Designing a minibinder for an Rrf2 family transcriptional regulator

The binder covers a patch made of two helical stretches and their neighboring loops on its target, an Rrf2 family transcriptional regulator from Desulfovibrionaceae. The patch combines positively charged arginines, hydrophobic side chains and exposed polar groups.

Target sequence: MKLSARTRYAVRILVKLGRHGTDSPLKTTSLSESSGVSVQFIEQILRPLKKAGLITSMRGAAGGHMLAQKPDSISVGDVIRIMEGHVGLTACCDKKLADDCPRKEFCTTRSVWMKASQVLENELNSISLQDIIDGKVHPLE

Starting binder, 72 residues: SQVQEYLAEMAAATDPDEKLDALLNALEYLHEHGGAGSVTEEDIRRAYELAGDNKTLLGNTAVMAKYVRENQ

Backbone model:
């Protein structure tokens, strides 16, 4: 499963907001410049994040965006679910399970994908935005 | 070049979200790895054509064009 660029940028934007803090909002143009993407794209990302309650927005000359929750309460898994609708390989299971429940016992490889998806989801749910901000996330050797 | 491969993916996509992913992959690559010198004016013109009237695609094509010009 390929993680969309939209989701990768959503995590980056949320980390930038977390580093900035909640003393003042961070403007859309600042997010655009620091992320190297258009204002239109930043706004496209912010909309589902705002709807999900991860960010709040303020209007006016002193306005902008800030996290609405603490960085340690937002997991990477949360962001992926908001942006993609699901985490890991569960999309193929959702479709097959709904259409062909009596045949799941004949699909011997389905359990592999479900197990792998659960491991992936558990790991992503265990990584907070604060862990990223603190530099605590390292690839396995 | 890798940027030209992403622009080819943008051209091959029919879904605007897939076009956007390809364009964003190109921008991400330029930012992290360079390659601005491999992007031609024809590549930029084609990206604008592929964007059509989609504001997000147009906006990011303009960001790519600006980055390429500033890093030659």
């Amino acid at each position: 499963m390929k993680l969309s660029a939209r989701t990768r940028y959503a995590v980056r934007i949320l980390v930038k907001l977390g580093r900035h803090g909640t003393d003042s909002p961070l403007k859309t143009t600042s997010l655009s410049e620091s992320s190297g993407v258009s204002v239109q794209f930043i706004e496209q990302i912010l909309r589902p994040l705002k709807k999900a309650g991860l960010i709040t927005s303020m209007r006016g000359a002193a306005g902008g965006h800030m996290l609405a929750q603490k960085p340690d309460s937002i997991s990477v898994g949360d962001v992926i679910r908001i942006m993609e609708g699901h985490v890991g390989l569960t999309a193929c299971c959702d479709k097959k399970l709904a259409d062909d429940c009596p045949r799941k016992e004949f699909c011997t490889t389905r359990s592999v994908w479900m197990k792998a998806s659960q491991v992936l989801e558990n790991e992503l749910n265990s990584i907070s935005l604060q862990d990223i901000i603190d530099g605590k996330v390292h690839p396995l050797e | 070049s890798q940027v030209q491969e992403y622009l080819a993916e943008m051209a091959a996509a029919t879904d605007p979200d897939e076009k956007l992913d390809a364009l964003l992959n190109a921008l991400e690559y330029l930012h992290e790895h360079g390659g601005a010198g491999s992007v031609t004016e024809e590549d930029i013109r084609r990206a604008y054509e592929l964007a059509g009237d989609n504001k997000t695609l147009l906006g990011n094509t303009a960001v790519m064009a600006k980055y390429v010009r500033e890093n030659q």

The binder's second helix lies against target Ser4, Ala5, Tyr9, Val37 and Phe41 and reaches target Arg8 and Arg12. Its fourth helix meets the target loop at Val37 and Ser38, along with Gln40 and Phe41 just beyond.

All structures here are modelled, and each outcome is inferred from a computed assessment of the interface, with nothing measured. Every mutant is made from the parent, meaning the best binder so far.

Q: What happens when Lys55Pro and Asn60Glu are made together in the binder's fourth helix?

A: The mutant ranks worse, and the starting design remains the parent. Glu60 keeps the asparagine's hydrogen bonds to the backbone and side chain of target Ser38 and adds packing against target Val37 and Phe41, while binder Leu24 loses touch with that valine. Position 55 only grazes target Gln40 either way. The longer glutamate may crowd the loop, or proline may disturb the helix.

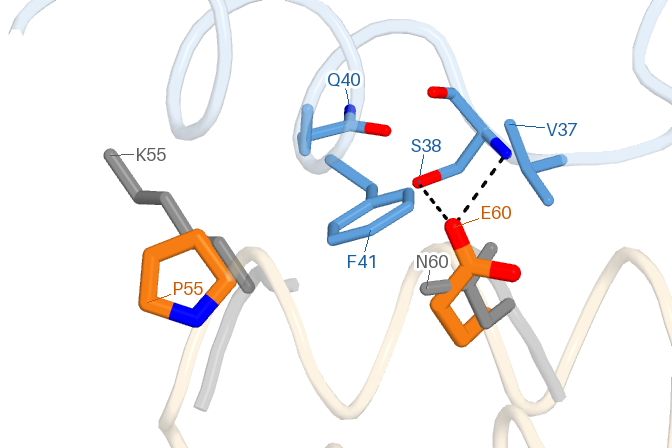
Asn60Glu and Lys55Pro are shown with target Val37, Ser38, Gln40 and Phe41, with old side chains gray, new ones orange and target residues blue. Each close-up shows one of several predicted models, with close polar atoms joined by dashes; the text follows the consensus of the predictions, so the two can differ.

Q: How does Gln4Lys, in the first helix, fare?

A: It ranks better and becomes the parent. Neither glutamine nor lysine makes a lasting contact with the target here, so the contacts do not explain the gain.

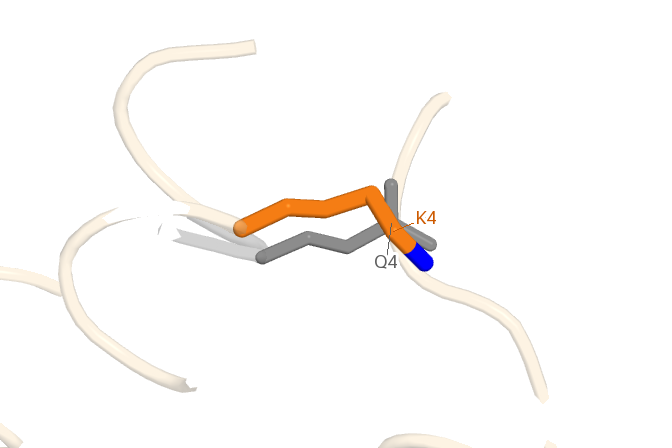
Gln4Lys is shown with no target residue near enough to draw.

Q: What comes of pairing Leu20Met in the second helix with Asn60Asp in the fourth?

A: The pair is predicted to strengthen binding, and both edits are carried forward. Methionine rests against target Phe41 as leucine does, aspartate preserves the hydrogen bonds to target Ser38, and binder His31 gains contact with target Gly36 relative to the parent. Aspartate has the reach of asparagine but is charged, which may make it a better acceptor for the serine's backbone amide and hydroxyl. Since the edits arrive together, neither can take sole credit.

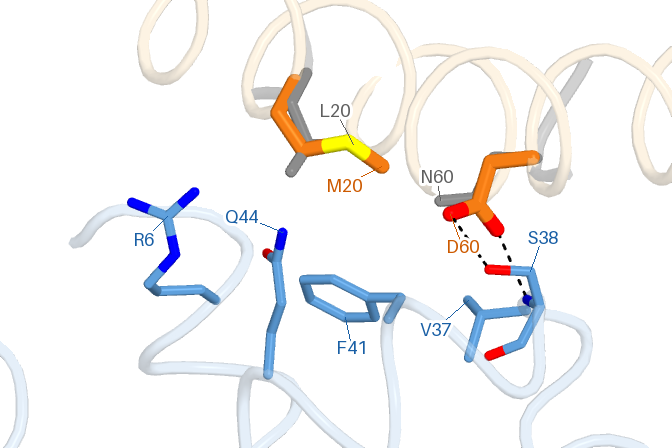
Asn60Asp and Leu20Met appear with target Arg6, Val37, Ser38, Phe41 and Gln44.

Q: What does Val63Ser do in the fourth helix?

A: It ranks about the same, so the parent keeps Val63. Valine sits against target Val37 and Ser38, whereas serine gives up that packing for a hydrogen bond to the Ser38 backbone. Binder Leu27 also settles against target Val37, and binder Glu28 against target Tyr9. The gains and losses plausibly cancel.

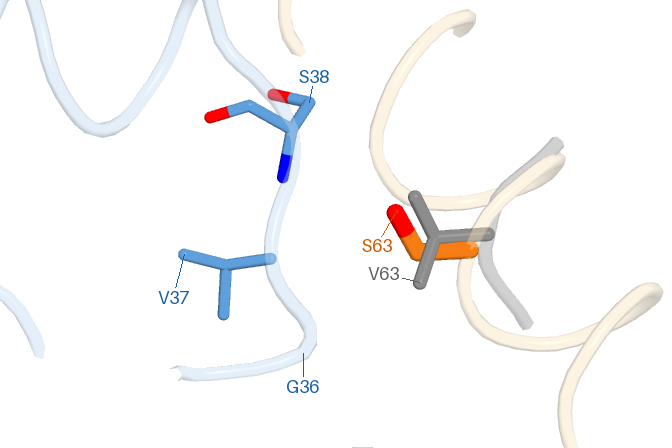
Val63Ser is drawn beside target Gly36, Val37 and Ser38.

Q: How does Tyr48Leu in the third helix, together with Asp60Ala, compare with the parent?

A: The mutant is far inferior by the score and is dropped. The model cannot place it reliably on the target, so there are no new contacts to read. In the parent, Tyr48 has no steady partner on the target, while Asp60 makes hydrogen bonds to target Ser38 that an alanine side chain cannot. Their loss is a likely cause, though replacing Tyr48 could also unsettle the binder's fold.

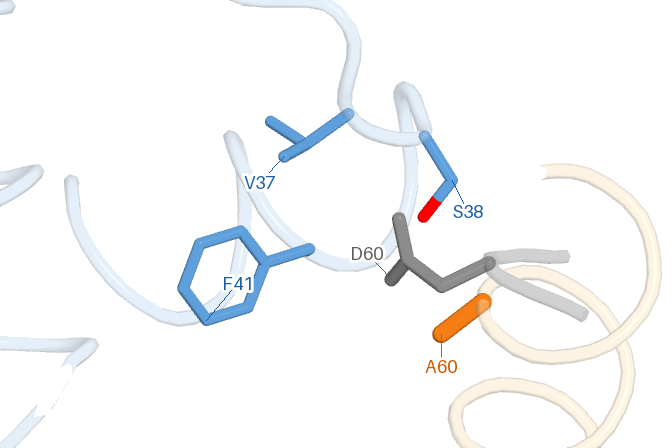
Asp60Ala is shown with target Val37, Ser38 and Phe41.

Q: What about Glu28Gln in the second helix, combined with Asp60Thr?

A: This mutant is much less likely to bind, by the model, and the parent stands. No dependable binding arrangement emerges. Binder Glu28 forms salt bridges with target Arg8 and Arg12 in the parent, and neutral glutamine cannot reproduce them. Threonine can hydrogen bond, but its short, branched side chain may not meet target Ser38 as aspartate does. Either edit could contribute.

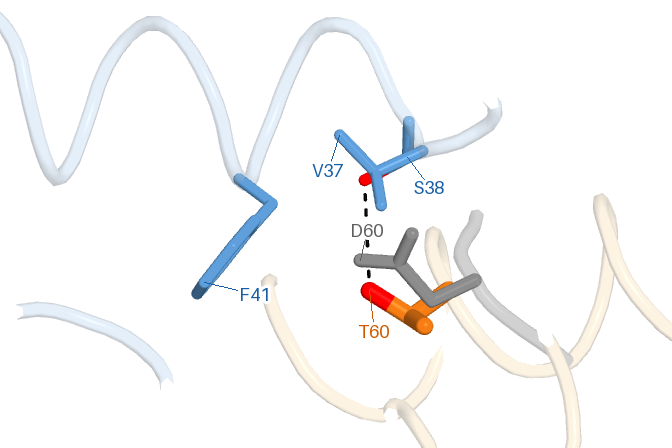
Asp60Thr is drawn near target Val37, Ser38 and Phe41.

Q: What follows from the neighboring second-helix edits Leu27His and Glu28Leu?

A: They are computed to be strongly unfavorable and are not kept. The parent's Leu27 only brushes target Gly36 and Val37, while its Glu28 pairs with target Arg8 and Arg12. The mutant's placement is uncertain, but leucine offers those arginines no opposite charge. That probably matters, although the histidine may carry a cost of its own.

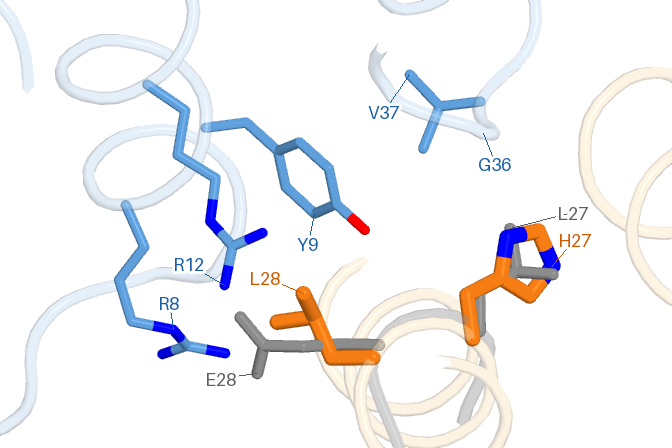
Glu28Leu and Leu27His appear with target Arg8, Tyr9, Arg12, Gly36 and Val37.

Q: How do Asp17Phe and Glu28Lys, both in the second helix, turn out?

A: The mutant ranks far worse, leaving the parent in place. Each edit removes an acid from a salt bridge: binder Asp17 pairs with target Arg6, and binder Glu28 with target Arg8 and Arg12. The model finds no settled position for the mutant. Lysine would bring positive charge toward an already positive surface, so repulsion may compound the loss.

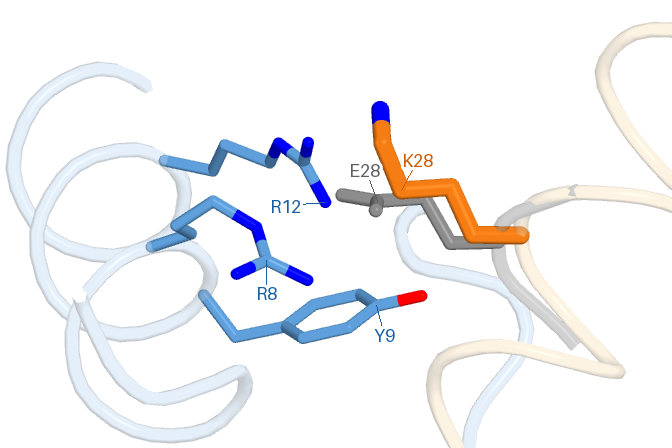
Glu28Lys is shown near target Arg8, Tyr9 and Arg12, with the mutant laid onto the parent's pose.

Q: What is the effect of Met20Leu with Asp21Glu in the second helix?

A: The mutant is superior by the score and becomes the parent. Binder Asp21 lies against target Ser4, while Glu21 also reaches target Ala5 and hydrogen bonds to the backbone of Ala5 and Arg6. The restored Leu20 only skims target Phe41 and Gln44, giving up methionine's packing on Phe41. Backbone amides at the start of a helix are good partners for a carboxylate, and glutamate's extra length may bring them within reach. This is an inference, since the edits are made together.

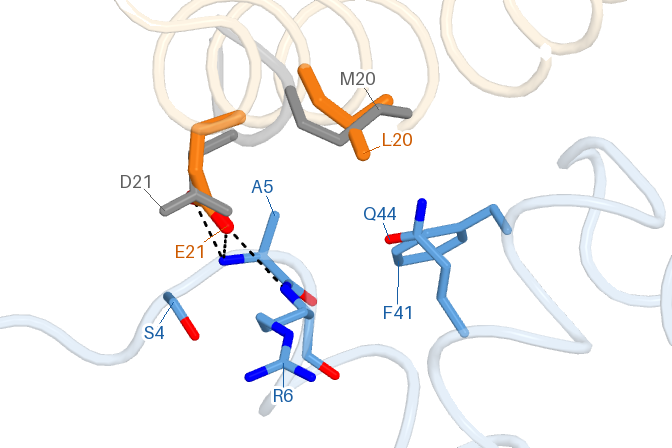
Asp21Glu and Met20Leu are drawn with target Ser4, Ala5, Arg6, Phe41 and Gln44.

Q: Where does Leu24Met, in the second helix, rank?

A: It ranks about level with the parent, which retains Leu24. Leucine nestles among target Ala5, Tyr9 and Phe41, and methionine trades Tyr9 for Val37. Binder Leu20 gains packing on target Phe41, but binder Glu21 loses its bond to the target Arg6 backbone, and binder Glu28 its packing on target Arg12. This hydrophobic spot seems to accept more than one shape.

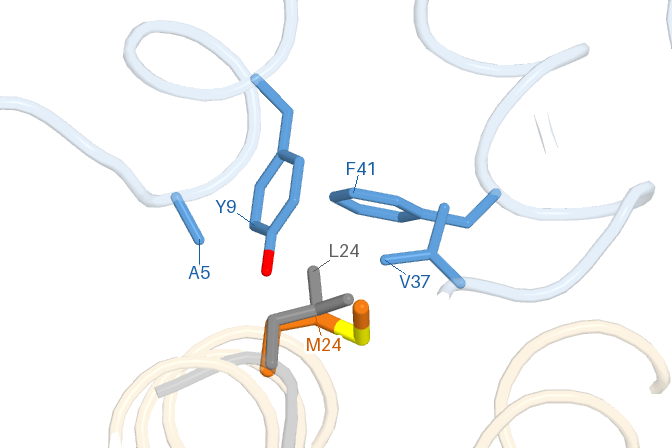
Leu24Met is shown among target Ala5, Tyr9, Val37 and Phe41.

Q: What does Asp60Glu do by itself?

A: It is predicted to weaken binding greatly, so Asp60 stays. Glutamate retains the charge and the hydrogen bonds to target Ser38, and even adds packing against target Val37 and Phe41. Elsewhere, binder Leu20 gains contact with target Phe41, and binder Glu28 stops packing against target Arg12. These contacts do not explain so large a drop. Fitting an extra methylene into the same bonding arrangement may strain the side chain or shift the helix, which suggests that a residue can touch more of the target yet fit less well.

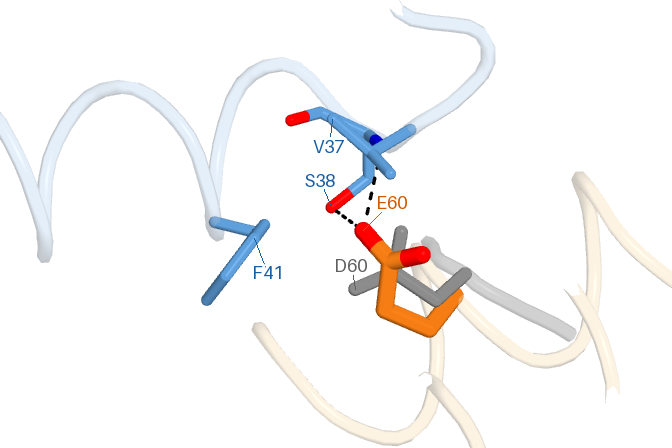
Asp60Glu appears beside target Val37, Ser38 and Phe41.

Q: How does Leu24Ile fare alongside Gly59Asn in the fourth helix?

A: The pair is computed to be roughly neutral, and neither edit is adopted. Isoleucine keeps leucine's contacts and adds target Val37. Asn59 hydrogen bonds to target Gln40 and packs against it, where glycine hardly makes contact. Binder Leu20, Glu28 and Lys55 gain some packing too, but binder Glu21 loses its bond to the target Arg6 backbone, and binder Thr56 its packing on target Gln44. These shifts may offset one another.

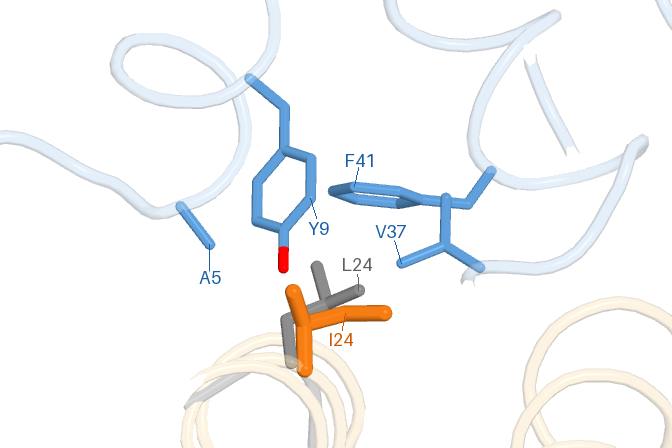
Leu24Ile is drawn with target Ala5, Tyr9, Val37 and Phe41.

Q: What happens with Glu28Gln alone?

A: The mutant ranks worse, and Glu28 is retained. Salt bridges to target Arg8 and Arg12, plus packing on Arg12, give way to a hydrogen bond with Arg8. Binder Glu21 picks up a salt bridge to target Arg8 but lets go of the Arg6 backbone, and binder Leu24 loses target Tyr9. Because glutamine is nearly the same size as glutamate, the negative charge appears to be what this position needs.

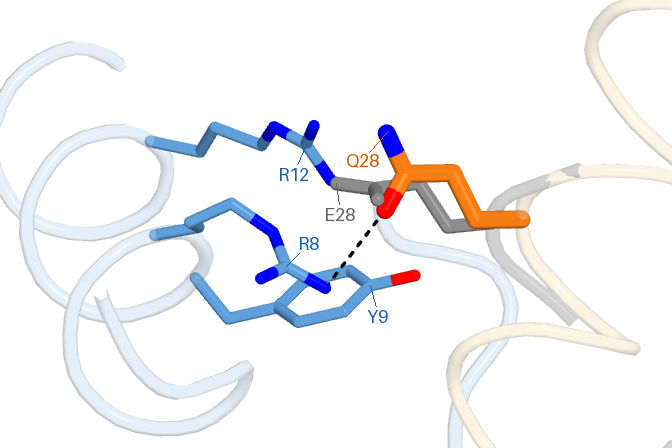
Glu28Gln is shown with target Arg8, Tyr9 and Arg12.

Q: What results from combining Glu21Asp with Asp60Glu?

A: The combination is far inferior by the score and is set aside. The shorter Asp21 still touches target Ser4 and Ala5 and bonds to the Ala5 backbone, but no longer to that of Arg6. Glu60 again keeps its bonds to target Ser38 while spreading onto target Val37 and Phe41. Asp60Glu alone gives a large drop, so this mutant says little about the cost of shortening residue 21.

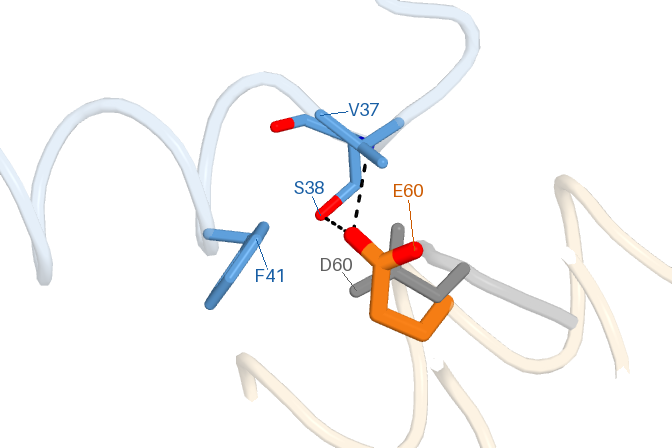
Asp60Glu is drawn next to target Val37, Ser38 and Phe41.

Q: How does Asn25Gln, in the second helix, compare?

A: By the model it is about as likely to bind as the parent, which keeps Asn25. Asparagine hydrogen bonds to target Arg8, whereas glutamine makes only glancing contact with target Lys2, Ala5 and Arg8. Binder Glu28 gains packing on target Tyr9, while binder Glu21 loses its bond to target Arg6 and binder Leu24 its contact with target Ala5. The hydrogen bond from position 25 appears dispensable.

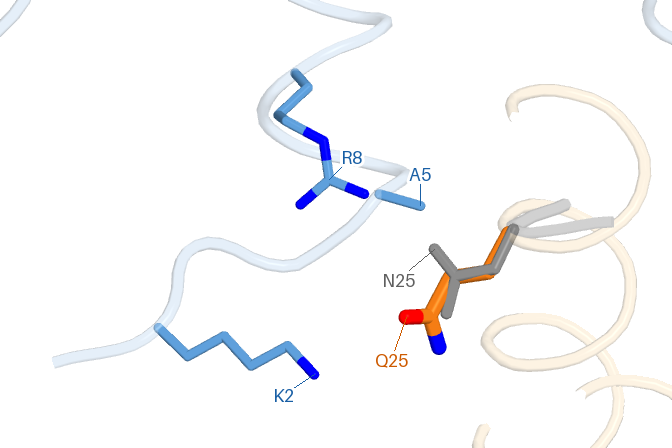
Asn25Gln appears with target Lys2, Ala5 and Arg8.

Q: What do Leu20Asp and Leu24Gln do together?

A: They are computed to be highly unfavorable, and both leucines stay. The model gives no trustworthy placement for the mutant. In the parent, Leu24 lies against target Ala5, Tyr9 and Phe41, with Leu20 at the fringe of Phe41 and Gln44. Covering that largely hydrophobic surface with an acid and an amide would probably strip water from them with little in return, though the share of each edit is unknown.

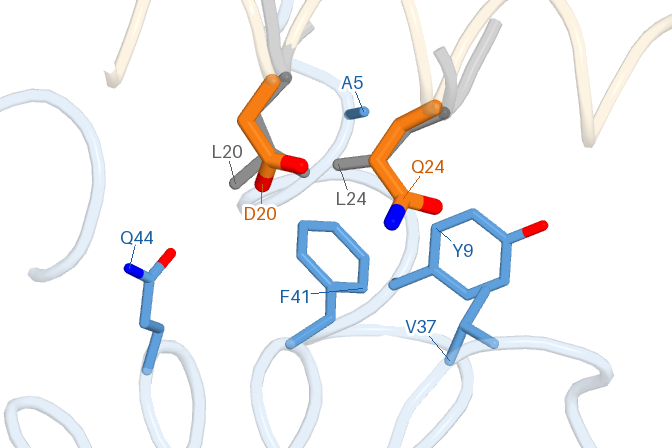
Leu24Gln and Leu20Asp are shown with target Ala5, Tyr9, Val37, Phe41 and Gln44.

Q: What is the outcome of Glu28Arg with Asp60Ala?

A: The mutant ranks far worse, and the parent is unchanged. Its position on the target is unresolved, so any explanation rests on the parent's contacts. Arginine would face target Arg8 and Arg12 with like charge in place of salt bridges, and alanine would remove the hydrogen bonds to target Ser38. Both contacting helices probably lose a polar anchor.

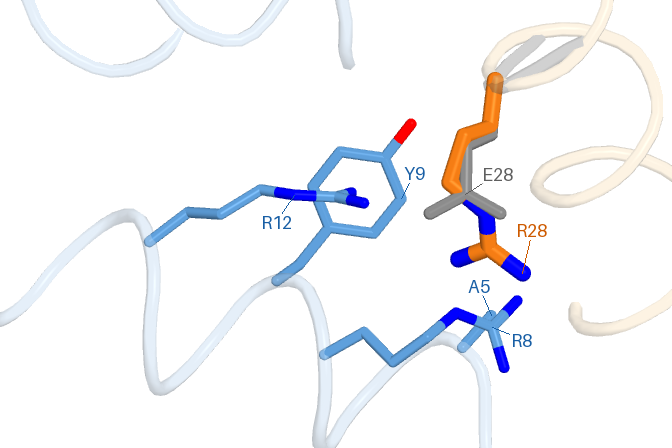
Glu28Arg is drawn near target Ala5, Arg8, Tyr9 and Arg12, with the mutant superimposed on the parent's pose.

The best design overall carries Gln4Lys, Asp21Glu and Asn60Asp, with position 20 back at leucine. It ranks far better than the starting binder, and its interface is predicted with confidence.

Final binder sequence: SQVKEYLAEMAAATDPDEKLEALLNALEYLHEHGGAGSVTEEDIRRAYELAGDNKTLLGDTAVMAKYVRENQ

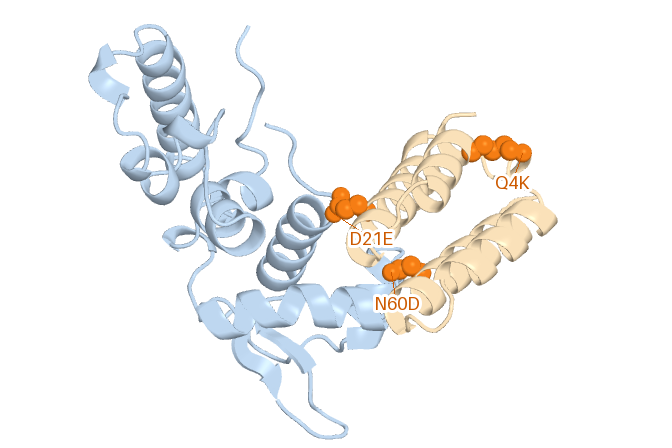
The whole final complex is shown with the target pale blue, the binder pale orange and the side chains that differ from the start as orange spheres.

The predictions favor a binder with a hydrophobic center flanked by acids of the appropriate length. At the center, binder position 24 covers target Ala5, Tyr9 and Phe41, and leucine, methionine or, in a paired edit, isoleucine serve about equally. Binder position 28 calls for negative charge facing target Arg8 and Arg12, with binder Glu32 also pairing with Arg12 in the final model. At position 60 they favor the short aspartate, hydrogen bonded to target Ser38. At position 21 they appear to favor the longer glutamate, which reaches the backbone of target Ala5 and Arg6, although that edit is never tested alone.

Binder Thr56, against target Gln40, Phe41 and Gln44, rounds out the interface with binder Asn25 and Val63, and the latter two tolerate the substitutions tried. Binder Lys4 is favored for reasons the contacts do not reveal. The predictions argue against neutralizing position 28 or lengthening Asp60 to glutamate. On the evidence of paired edits, they also disfavor a positive or hydrophobic residue at 28, alanine or threonine at 60, and polar replacements for both Leu20 and Leu24.